The target is a bacterial four helix bundle protein.

Target sequence: MNDLKDRTKKFALDVIRLCAQFPKSPEFQIITRQLMRSATSVAANYRAACRGKSKADFISKLSTVEEEADESLLWLEMLIELSQKAIPELRRLENEAQQLVAIMVSSKKTARGGDKGRP

Starting nanobody sequence: QVQLQESGGGLVQPGGSLRLSCAASGFTVRGYAMSWVRQAPGEGREWVSSISSDRRYTWYADSVKGRFTIARDNVKNTLYLLMDSLKSDDTAVYYCAKLTIDTEAGIGFYWGQGTQVTVSS

The predicted pose of the binder on its target:
């Protein structure tokens, strides 16, 4: 699968669908709003990174994607801790956010030309 | 051409250990970020672990943290996944993956063919 644009869009949509299932109490409302903002930013900024033509612009945009993915991960972790029951979709999206962070860190290293044989 | 061949899977009892290997050809693993991903029957793919090209960063899914270790042997051009304290939930086909960057397609992966791990009493 070579289409991370579709994958990040799916991540954002799945987060939005998940967020609708939580209680309307203040602690859940605050976290789900933040999560939806950060998750949609992951998708939007990754799409923008794919349109950049310079190495520096690509790396800069990936740094933003990394920040938003890591923020999404934080909110997902908080939802896991606040939830009284196991929610498989919540665990799946946490896993996806974790991988997205790793992908962005790794891709910036590759884009910097840092893969020129460094261990 | 890039090829990834996983091996080391098999049947193991709960609490057991396995070491998966991913032999790479057509590129040097030293230069690329590498990952393990698994797929249980009837499930989507689940990311397990990644290692950065310079080995300074390793990442693990929460479900395997503390039990699995990703490692790379640049001399043998091989990626490893050391799995300890195996549980039935670890039963899956495990795939090795190489991160790629393409100017038109963006970030992508090359995948191996997979090796079956079955944890059953």
């Amino acid at each position: 699968m070579n289409d991370l644009k579709d994958r990040t869009k799916k991540f954002a949509l799945d987060v939005i669908r998940l967020c609708a299932q939580f209680p309307k109490s203040p602690e859940f409302q605050i976290i789900t709003r933040q999560l939806m903002r950060s998750a949609t930013s992951v998708a939007a900024n990754y799409r923008a990174a794919c349109r950049g033509k310079s190495k520096a612009d690509f790396i800069s945009k990936l740094s933003t994607v990394e920040e938003e993915a890591d923020e999404s991960l934080l909110w997902l972790e908080m939802l896991i801790e606040l939830s009284q029951k196991a929610i498989p979709e919540l665990r799946r999206l946490e896993n996806e956010a974790q991988q997205l962070v790793a992908i962005m860190v790794s891709s910036k290293k590759t884009a910097r030309g840092g893969d020129k044989g460094r261990p | 051409q890039v090829q990834l061949q996983e091996s080391g899977g098999g049947l193991v009892q709960p609490g057991g250990s396995l070491r998966l290997s991913c032999a790479a050809s057509g590129f040097t693993v030293r230069g690329y970020a590498m990952s393990w991903v698994r797929q249980a029957p009837g499930e989507g793919r689940e990311w397990v672990s990644s290692i950065s090209s310079d080995r300074r960063y390793t990442w693990y899914a929460d479900s395997v943290k503390g039990r699995f270790t990703i490692a790379r042997d640049n001399v043998k051009n091989t990626l490893y996944l050391l799995m300890d304290s195996l549980k039935s939930d670890d039963t899956a086909v495990y795939y090795c993956a190489k991160l790629t960057i393409d100017t038109e397609a963006g970030i992508g992966f090359y995948w191996g063919q997979g090796t079956q791990v079955t944890v059953s009493s």

Every structure and every effect on binding described here was predicted by computer, not measured.

The first step, Tyr57Asp/Leu99Ile (numbering straight along each chain), gave a better predicted binder. In the nanobody's CDR2 loop, Tyr57 had rested against the target's Lys109, and aspartate turned that contact into a salt bridge. In CDR3, Ile99 only grazed the target's Ser106, where leucine had packed, while the binder's Trp59 picked up a contact with that serine. Either mutation could have supplied the gain, and both went into the working design.

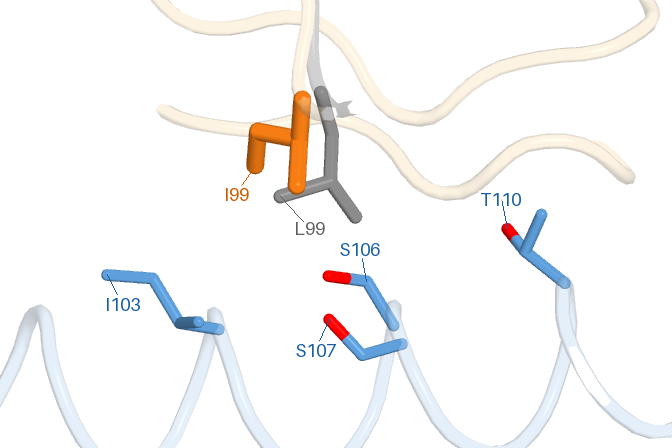
Leu99Ile, with the old side chain in gray, the new one in orange and the target's Ile103, Ser106, Ser107 and Thr110 in blue. The close-ups each come from a single predicted structure, whose polar contacts are dashed; the description keeps to bonds found in a majority of the models.

For Ser53Ala/Asp57Tyr, the prediction was worse binding. Restoring tyrosine gave up the salt bridge to the target's Lys109, and the binder's Asp54 stopped packing against that lysine too. Position 53 made only glancing contact before and after, so the changes around the lysine seem the likelier cause.

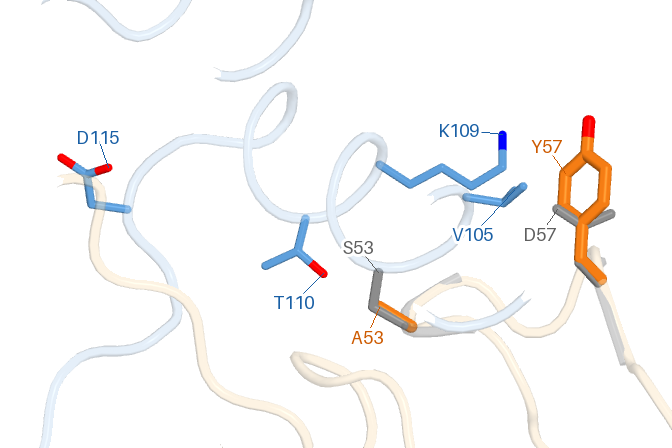
Asp57Tyr and Ser53Ala beside the target's Val105, Lys109 and Thr110.

Arg56Glu/Phe109Ile left the modelled hold on the target far looser than the working design's. Arg56 in CDR2 had hardly reached the target, whereas Phe109 in CDR3 had lain against the target's Ile103. Losing that aromatic surface may have mattered, but the variant could not be placed reliably, leaving no new contacts to inspect.

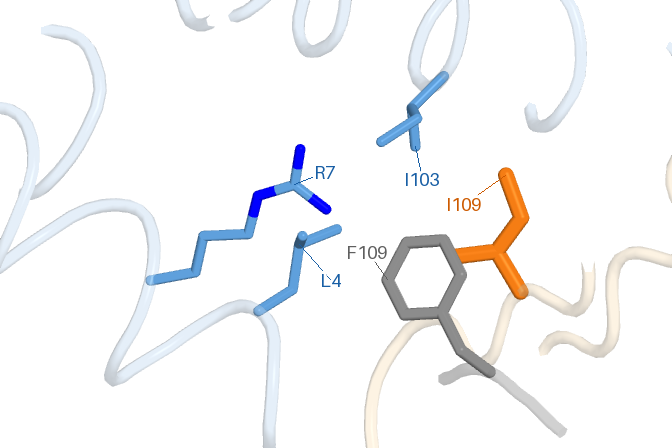
Phe109Ile with the target's Leu4, Arg7 and Ile103.

Gly106Phe made a far worse predicted binder, with no dependable binding position. This CDR3 glycine had sat just within reach of the target's Tyr46 and Cys50. A benzyl side chain may not fit there, or the loop may need a backbone shape that only glycine adopts easily.

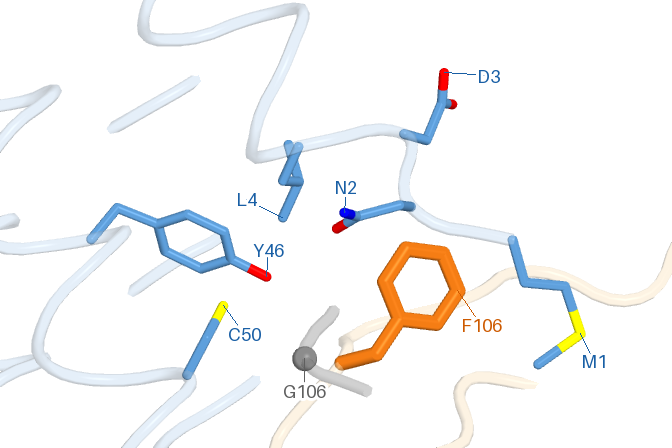
Gly106Phe near the target's Leu4, Tyr46 and Cys50.

The computed verdict on Ser53Tyr/Asp54Trp was far worse. The binder's Asp54 had formed a salt bridge with the target's Lys109, and with two large aromatics in this part of CDR2, no convincing complex emerged. Lost charge, added bulk or both could be responsible.

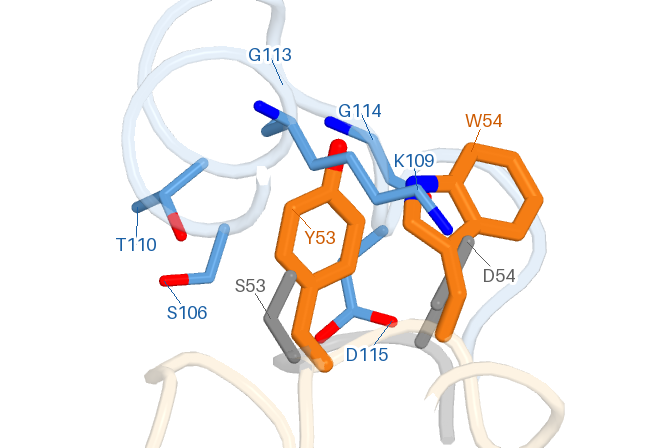
Ser53Tyr/Asp54Trp laid onto the earlier design's pose, near the target's Ser106, Lys109 and Thr110.

Asp57Glu/Ile107Phe greatly loosened the predicted grip and left the binder's placement uncertain. Ile107 in CDR3 had nestled among the target's Leu4, Tyr46, Leu62, Ile103, Met104 and Ser107, with a backbone hydrogen bond to Tyr46. Since glutamate preserved the charge at position 57, the stronger suspect is a phenyl ring too large for that mostly hydrophobic pocket.

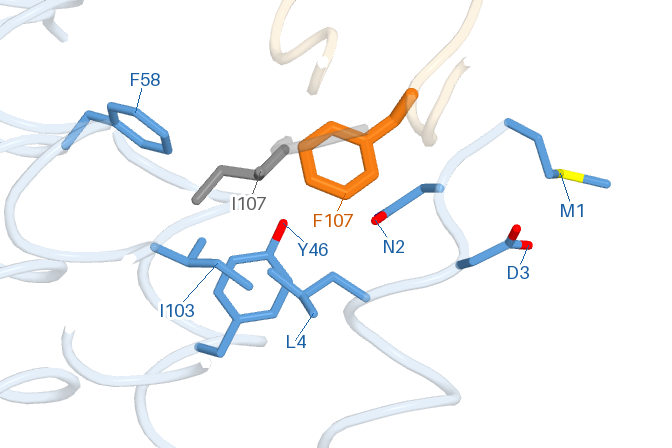
Ile107Phe laid onto the earlier design's pose, among the target's Leu4, Tyr46, Phe58 and Ile103.

Ile101Val produced a better binder in the prediction and joined the working design. This CDR3 residue lay against the target's Phe58, Ser107 and Thr110 both before and after, so the contacts do not explain the gain. Valine keeps isoleucine's branching with one carbon fewer, and perhaps fitted more comfortably.

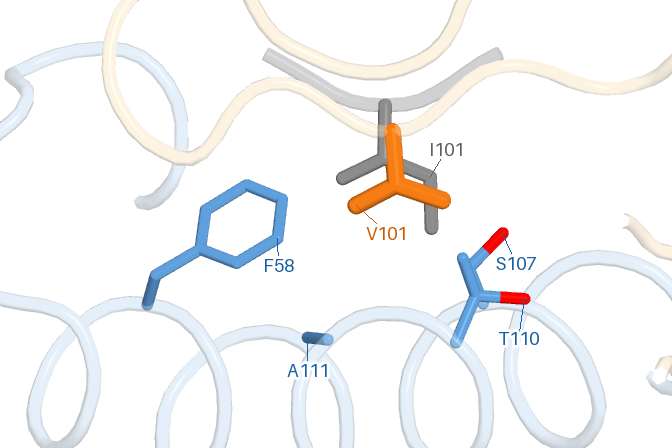
Ile101Val against the target's Phe58, Ser107, Thr110 and Ala111.

For Asp57Lys, the call was far worse predicted binding. The salt bridge to the target's Lys109 disappeared, and the new lysine merely brushed the target's Val105. A fresh contact between the binder's Tyr32 and the target's Asp115 did not compensate. Placing a positive charge near Lys109 probably replaced attraction with repulsion.

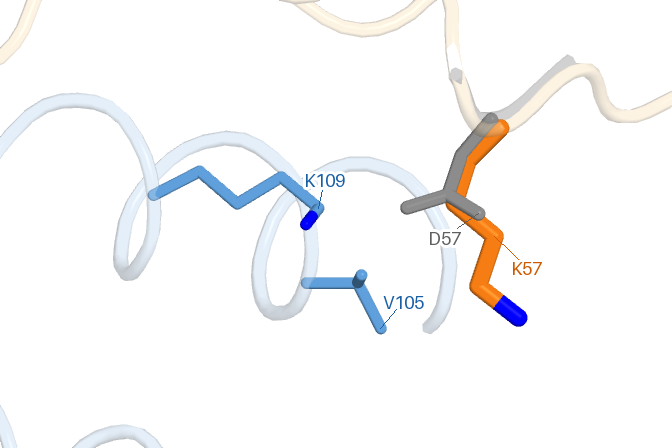
Asp57Lys beside the target's Val105 and Lys109.

Ser53Gly/Asp54Gly weakened the computed hold relative to the working design. Asp54's packing and salt bridge with the target's Lys109 were lost, and both glycines only skimmed the target's Asp115. The missing charge pair is a plausible cause, though adjacent glycines may also have made CDR2 too flexible.

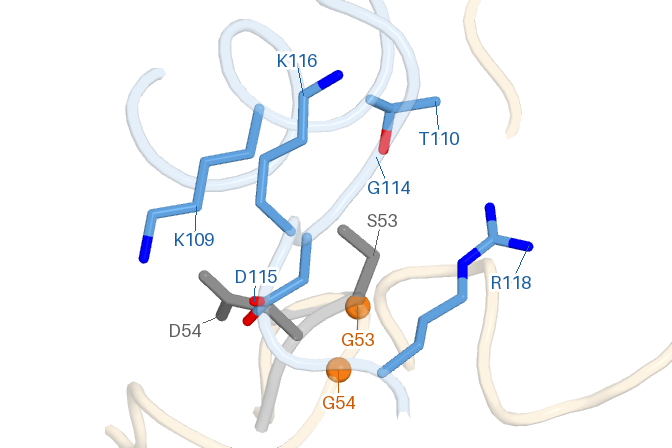
Asp54Gly and Ser53Gly with the target's Lys109, Thr110 and Asp115.

Arg30Lys/Ser50Phe came out as a much poorer predicted binder. In CDR1, lysine kept little of Arg30's contact with the target's Asp115. In CDR2, Phe50 pressed against the target's Ala102 and Ile103, but the binder's framework residue Trp47 lost its backbone hydrogen bond to the target's Asn95 and its packing with Asn95 and Gln98. Trp47 now met the target's Arg7, and the binder's Trp59 took up Gln98. This suggests that the new ring gained contacts by disturbing a better arrangement, although its effect was not isolated.

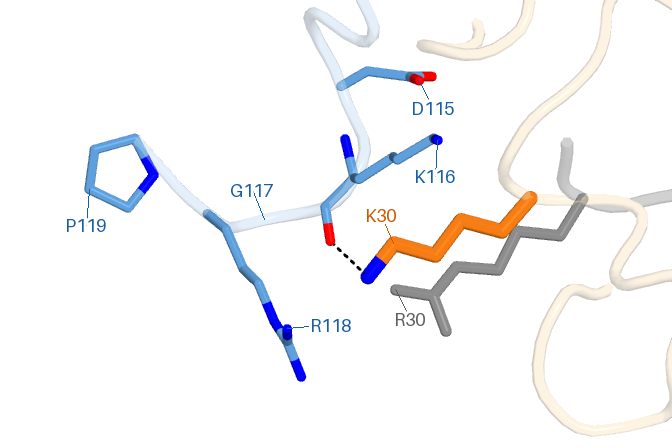
Arg30Lys alongside the target's Asp115 through Pro119.

The prediction for Arg55Ile/Ile107Thr was far worse. Ile55 removed a positive CDR2 charge from near the target's Arg118, which seems unlikely to have hurt. Thr107 kept the backbone hydrogen bond to the target's Tyr46 and added a hydrogen bond to its Ser107, but of isoleucine's packing partners only Leu4 remained. A polar bond was apparently poor payment for the lost hydrophobic contact.

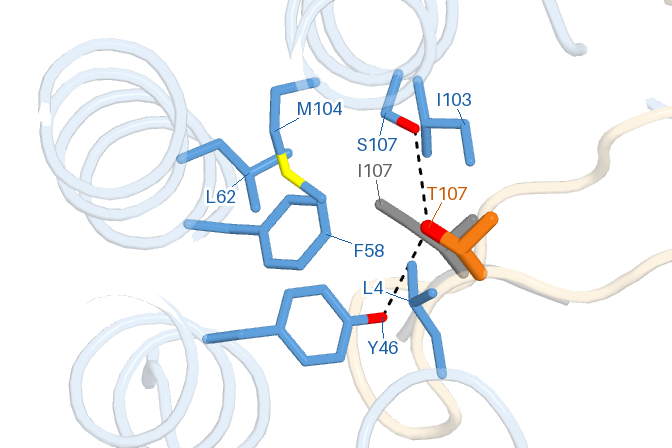
Ile107Thr among the target's Leu4, Tyr46, Leu62, Ile103, Met104 and Ser107.

Arg30Ser/Asp54Tyr left the binder with a looser predicted hold. Ser30 no longer reached the target's Asp115, and Tyr54 leaned on the target's Lys116 instead of pairing with Lys109. Every replacement of Asp54 had now accompanied a setback, though always alongside another mutation.

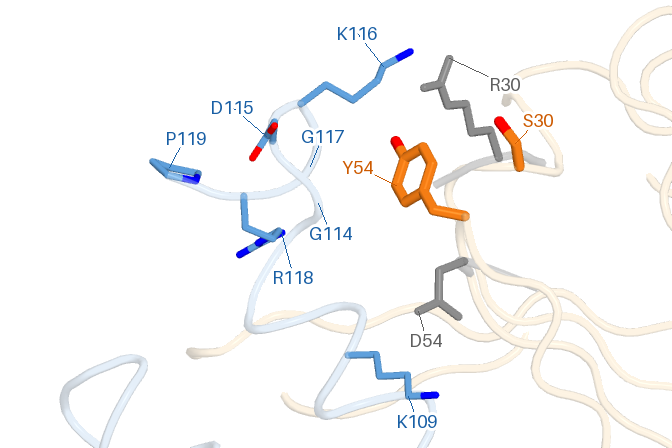
Asp54Tyr and Arg30Ser near the target's Lys109, Asp115 and Lys116.

Ser53Gly/Arg56Lys brought essentially no change in predicted binding and was not kept. Gly53 lost serine's faint contacts, and Lys56 grazed the target's Lys109 much as arginine had. Glycine's being tolerated here points to Asp54, or the doubled glycine, as the trouble in Ser53Gly/Asp54Gly.

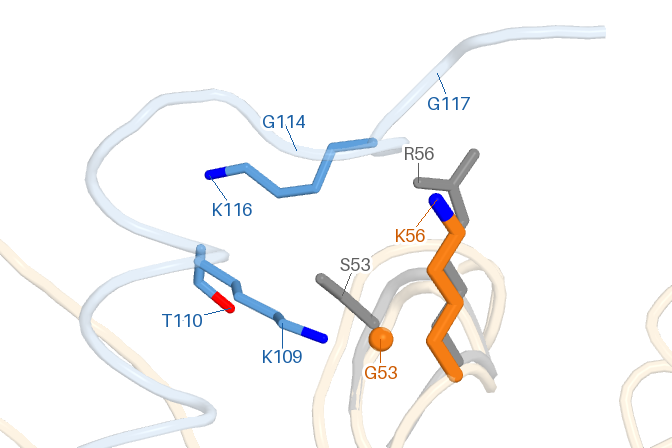
Arg56Lys and Ser53Gly with the target's Lys109, Thr110 and Gly114.

For Arg55Gly/Gly106Asp, the computed call was far worse, and no trustworthy complex formed. The binder's Gly106 had lain at the edge of the target's Tyr46, Cys50 and Phe58, an unwelcoming setting for a carboxylate. The result echoed Gly106Phe, although the loss of Arg55 may have contributed.

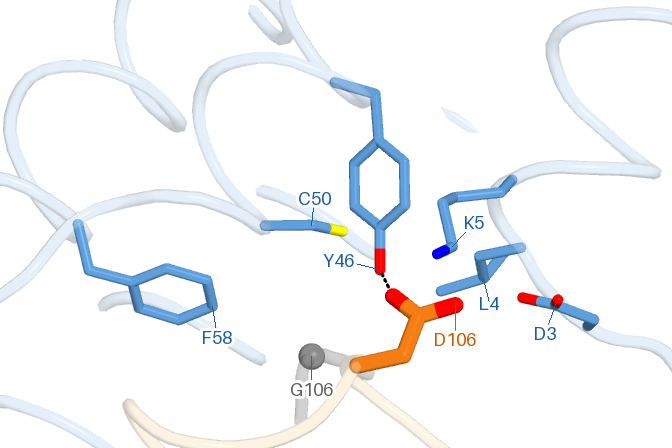
Gly106Asp near the target's Leu4, Tyr46, Cys50 and Phe58.

Asp57Leu/Asp102Ser left the modelled hold about as it was, and the working design stood. Leu57 traded the salt bridge for packing against the target's Lys109, while position 102 in CDR3 stayed in light contact with the target's Phe58. That salt bridge therefore looked replaceable, perhaps because lysine's long hydrocarbon stem also offers a surface for leucine.

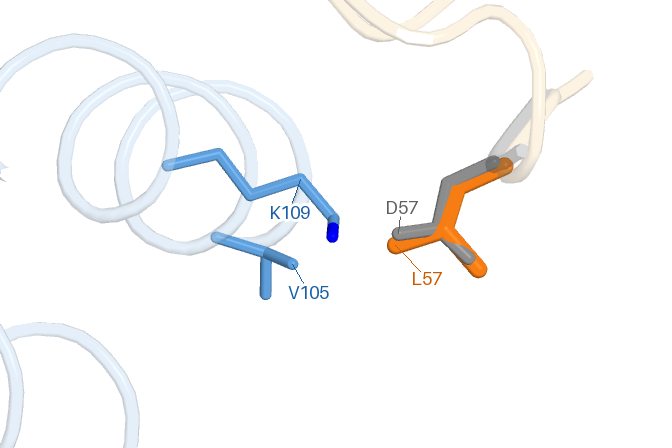
Asp57Leu beside the target's Val105 and Lys109.

Arg55Asp/Arg56Tyr made no real difference to predicted binding and was also left behind. Asp55 removed the like-charge encounter with the target's Arg118 without forming a lasting contact, and Tyr56 only brushed the target's Lys109. Both positions seemed peripheral enough to accept very different chemistry.

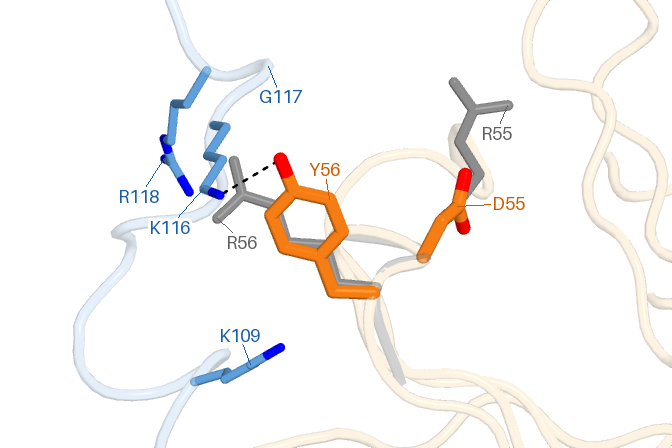
Arg56Tyr and Arg55Asp near the target's Lys109, Lys116 and Arg118.

The verdict on Phe27Gln/Arg56Glu was better predicted binding, and both mutations entered the working design. Position 27 in CDR1 had no stable target contact in either form, and Glu56 only skimmed the target's Lys109. Elsewhere, however, the binder's Gly31 gained a backbone hydrogen bond to the target's Thr110, and its Tyr32 settled against the same threonine. Gln27 may have let CDR1 shift, while glutamate may suit the positive charges nearby, but neither was tested alone. The result also cast more suspicion on Phe109Ile in the earlier pairing with Arg56Glu.

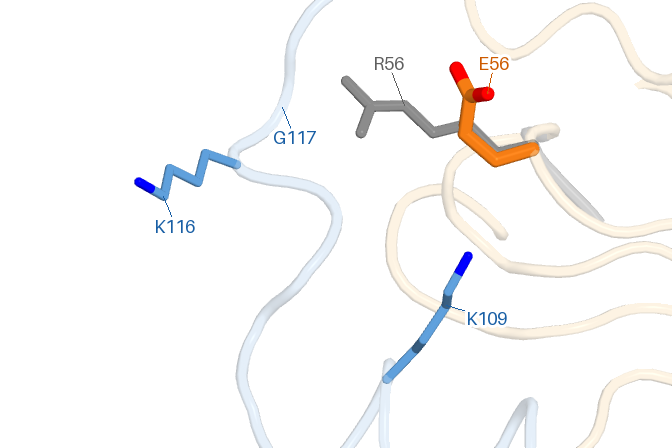
Arg56Glu with the target's Lys109, Lys116 and Gly117.

Gly106Asn/Phe109Ile made the expected hold far looser than the working design's. Asn106 just reached the target's Met1, and Ile109 kept only a trace of phenylalanine's contact with the target's Ile103. The binder's Thr103 also came away from the target's Lys55 and Phe58, while the binder's Ala105 moved onto Phe58. CDR3 appeared to have rearranged, and either mutation could have driven that.

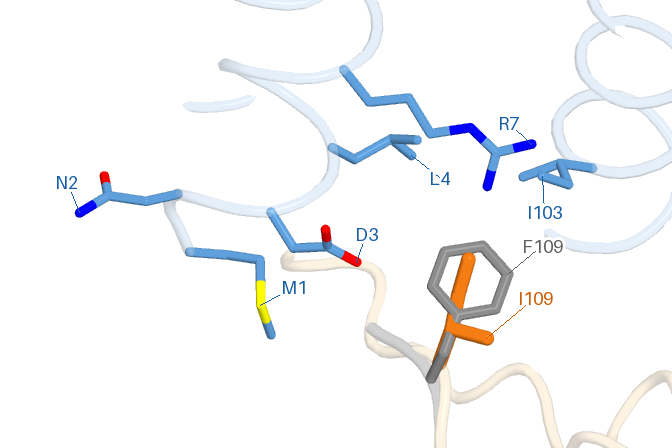
Phe109Ile near the target's Asp3, Arg7 and Ile103.

Ile99Val/Ile107Val gave about the same predicted binding and was not carried forward. Position 99 still grazed the target's Ser107. Val107 retained the backbone hydrogen bond to the target's Tyr46 and packing with its Leu4 and Ile103, but lost the other pocket contacts. Valine and threonine are similar in size, so their contrasting outcomes suggest that hydrophobic character mattered more than filling the whole pocket, though each came with a second mutation.

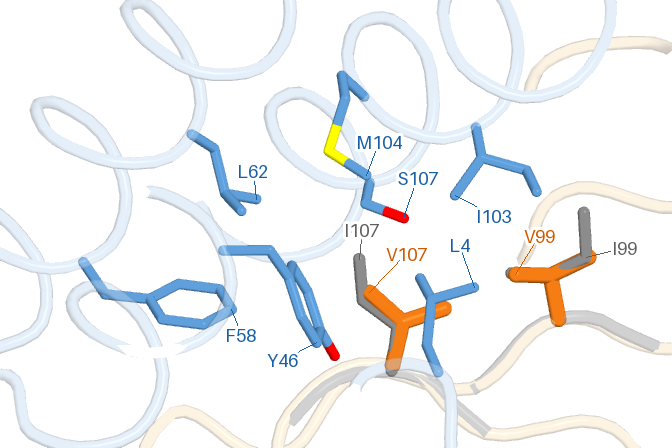
Ile107Val and Ile99Val among the target's Leu4, Tyr46, Ile103 and Ser107.

The best design overall carried Phe27Gln/Arg56Glu/Tyr57Asp/Leu99Ile/Ile101Val. It was predicted to bind far better than the starting nanobody, with a confidently modelled interface.

Final sequence: QVQLQESGGGLVQPGGSLRLSCAASGQTVRGYAMSWVRQAPGEGREWVSSISSDREDTWYADSVKGRFTIARDNVKNTLYLLMDSLKSDDTAVYYCAKITVDTEAGIGFYWGQGTQVTVSS

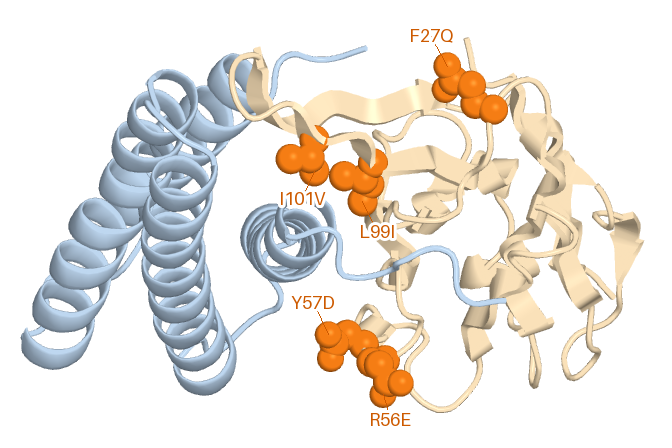
The whole final complex, with the target in pale blue, the binder in pale orange and the side chains that differ from the start as orange spheres.

Against this target, the predictions favor a closely fitted, largely hydrophobic CDR3. Binder position 107 wants isoleucine or valine for the pocket around the target's Leu4, Tyr46 and Ile103, and position 101 does better with valine than isoleucine. The binder's Phe109 covers the target's Ile103, and its Thr103 meets the target's Lys55 and Phe58. The binder's Trp47 and Trp59, never mutated here, extend the interface along the target helix from Asn95 to Ser106, while CDR1 reaches the target's Thr110 and Gly117.

Around the target's Lys109, the predictions favor an acidic CDR2, with aspartate at 54 and aspartate, or possibly leucine, at 57. Binder positions 55 and 56 are more forgiving. The clearest things to avoid in the binder are lysine at 57 and a bulky replacement for Gly106, where every substitution tried fared badly. Paired mutations also argue against aromatics at 50, 53, 54 or 107, a polar residue at 107, and giving up Arg30 or Phe109.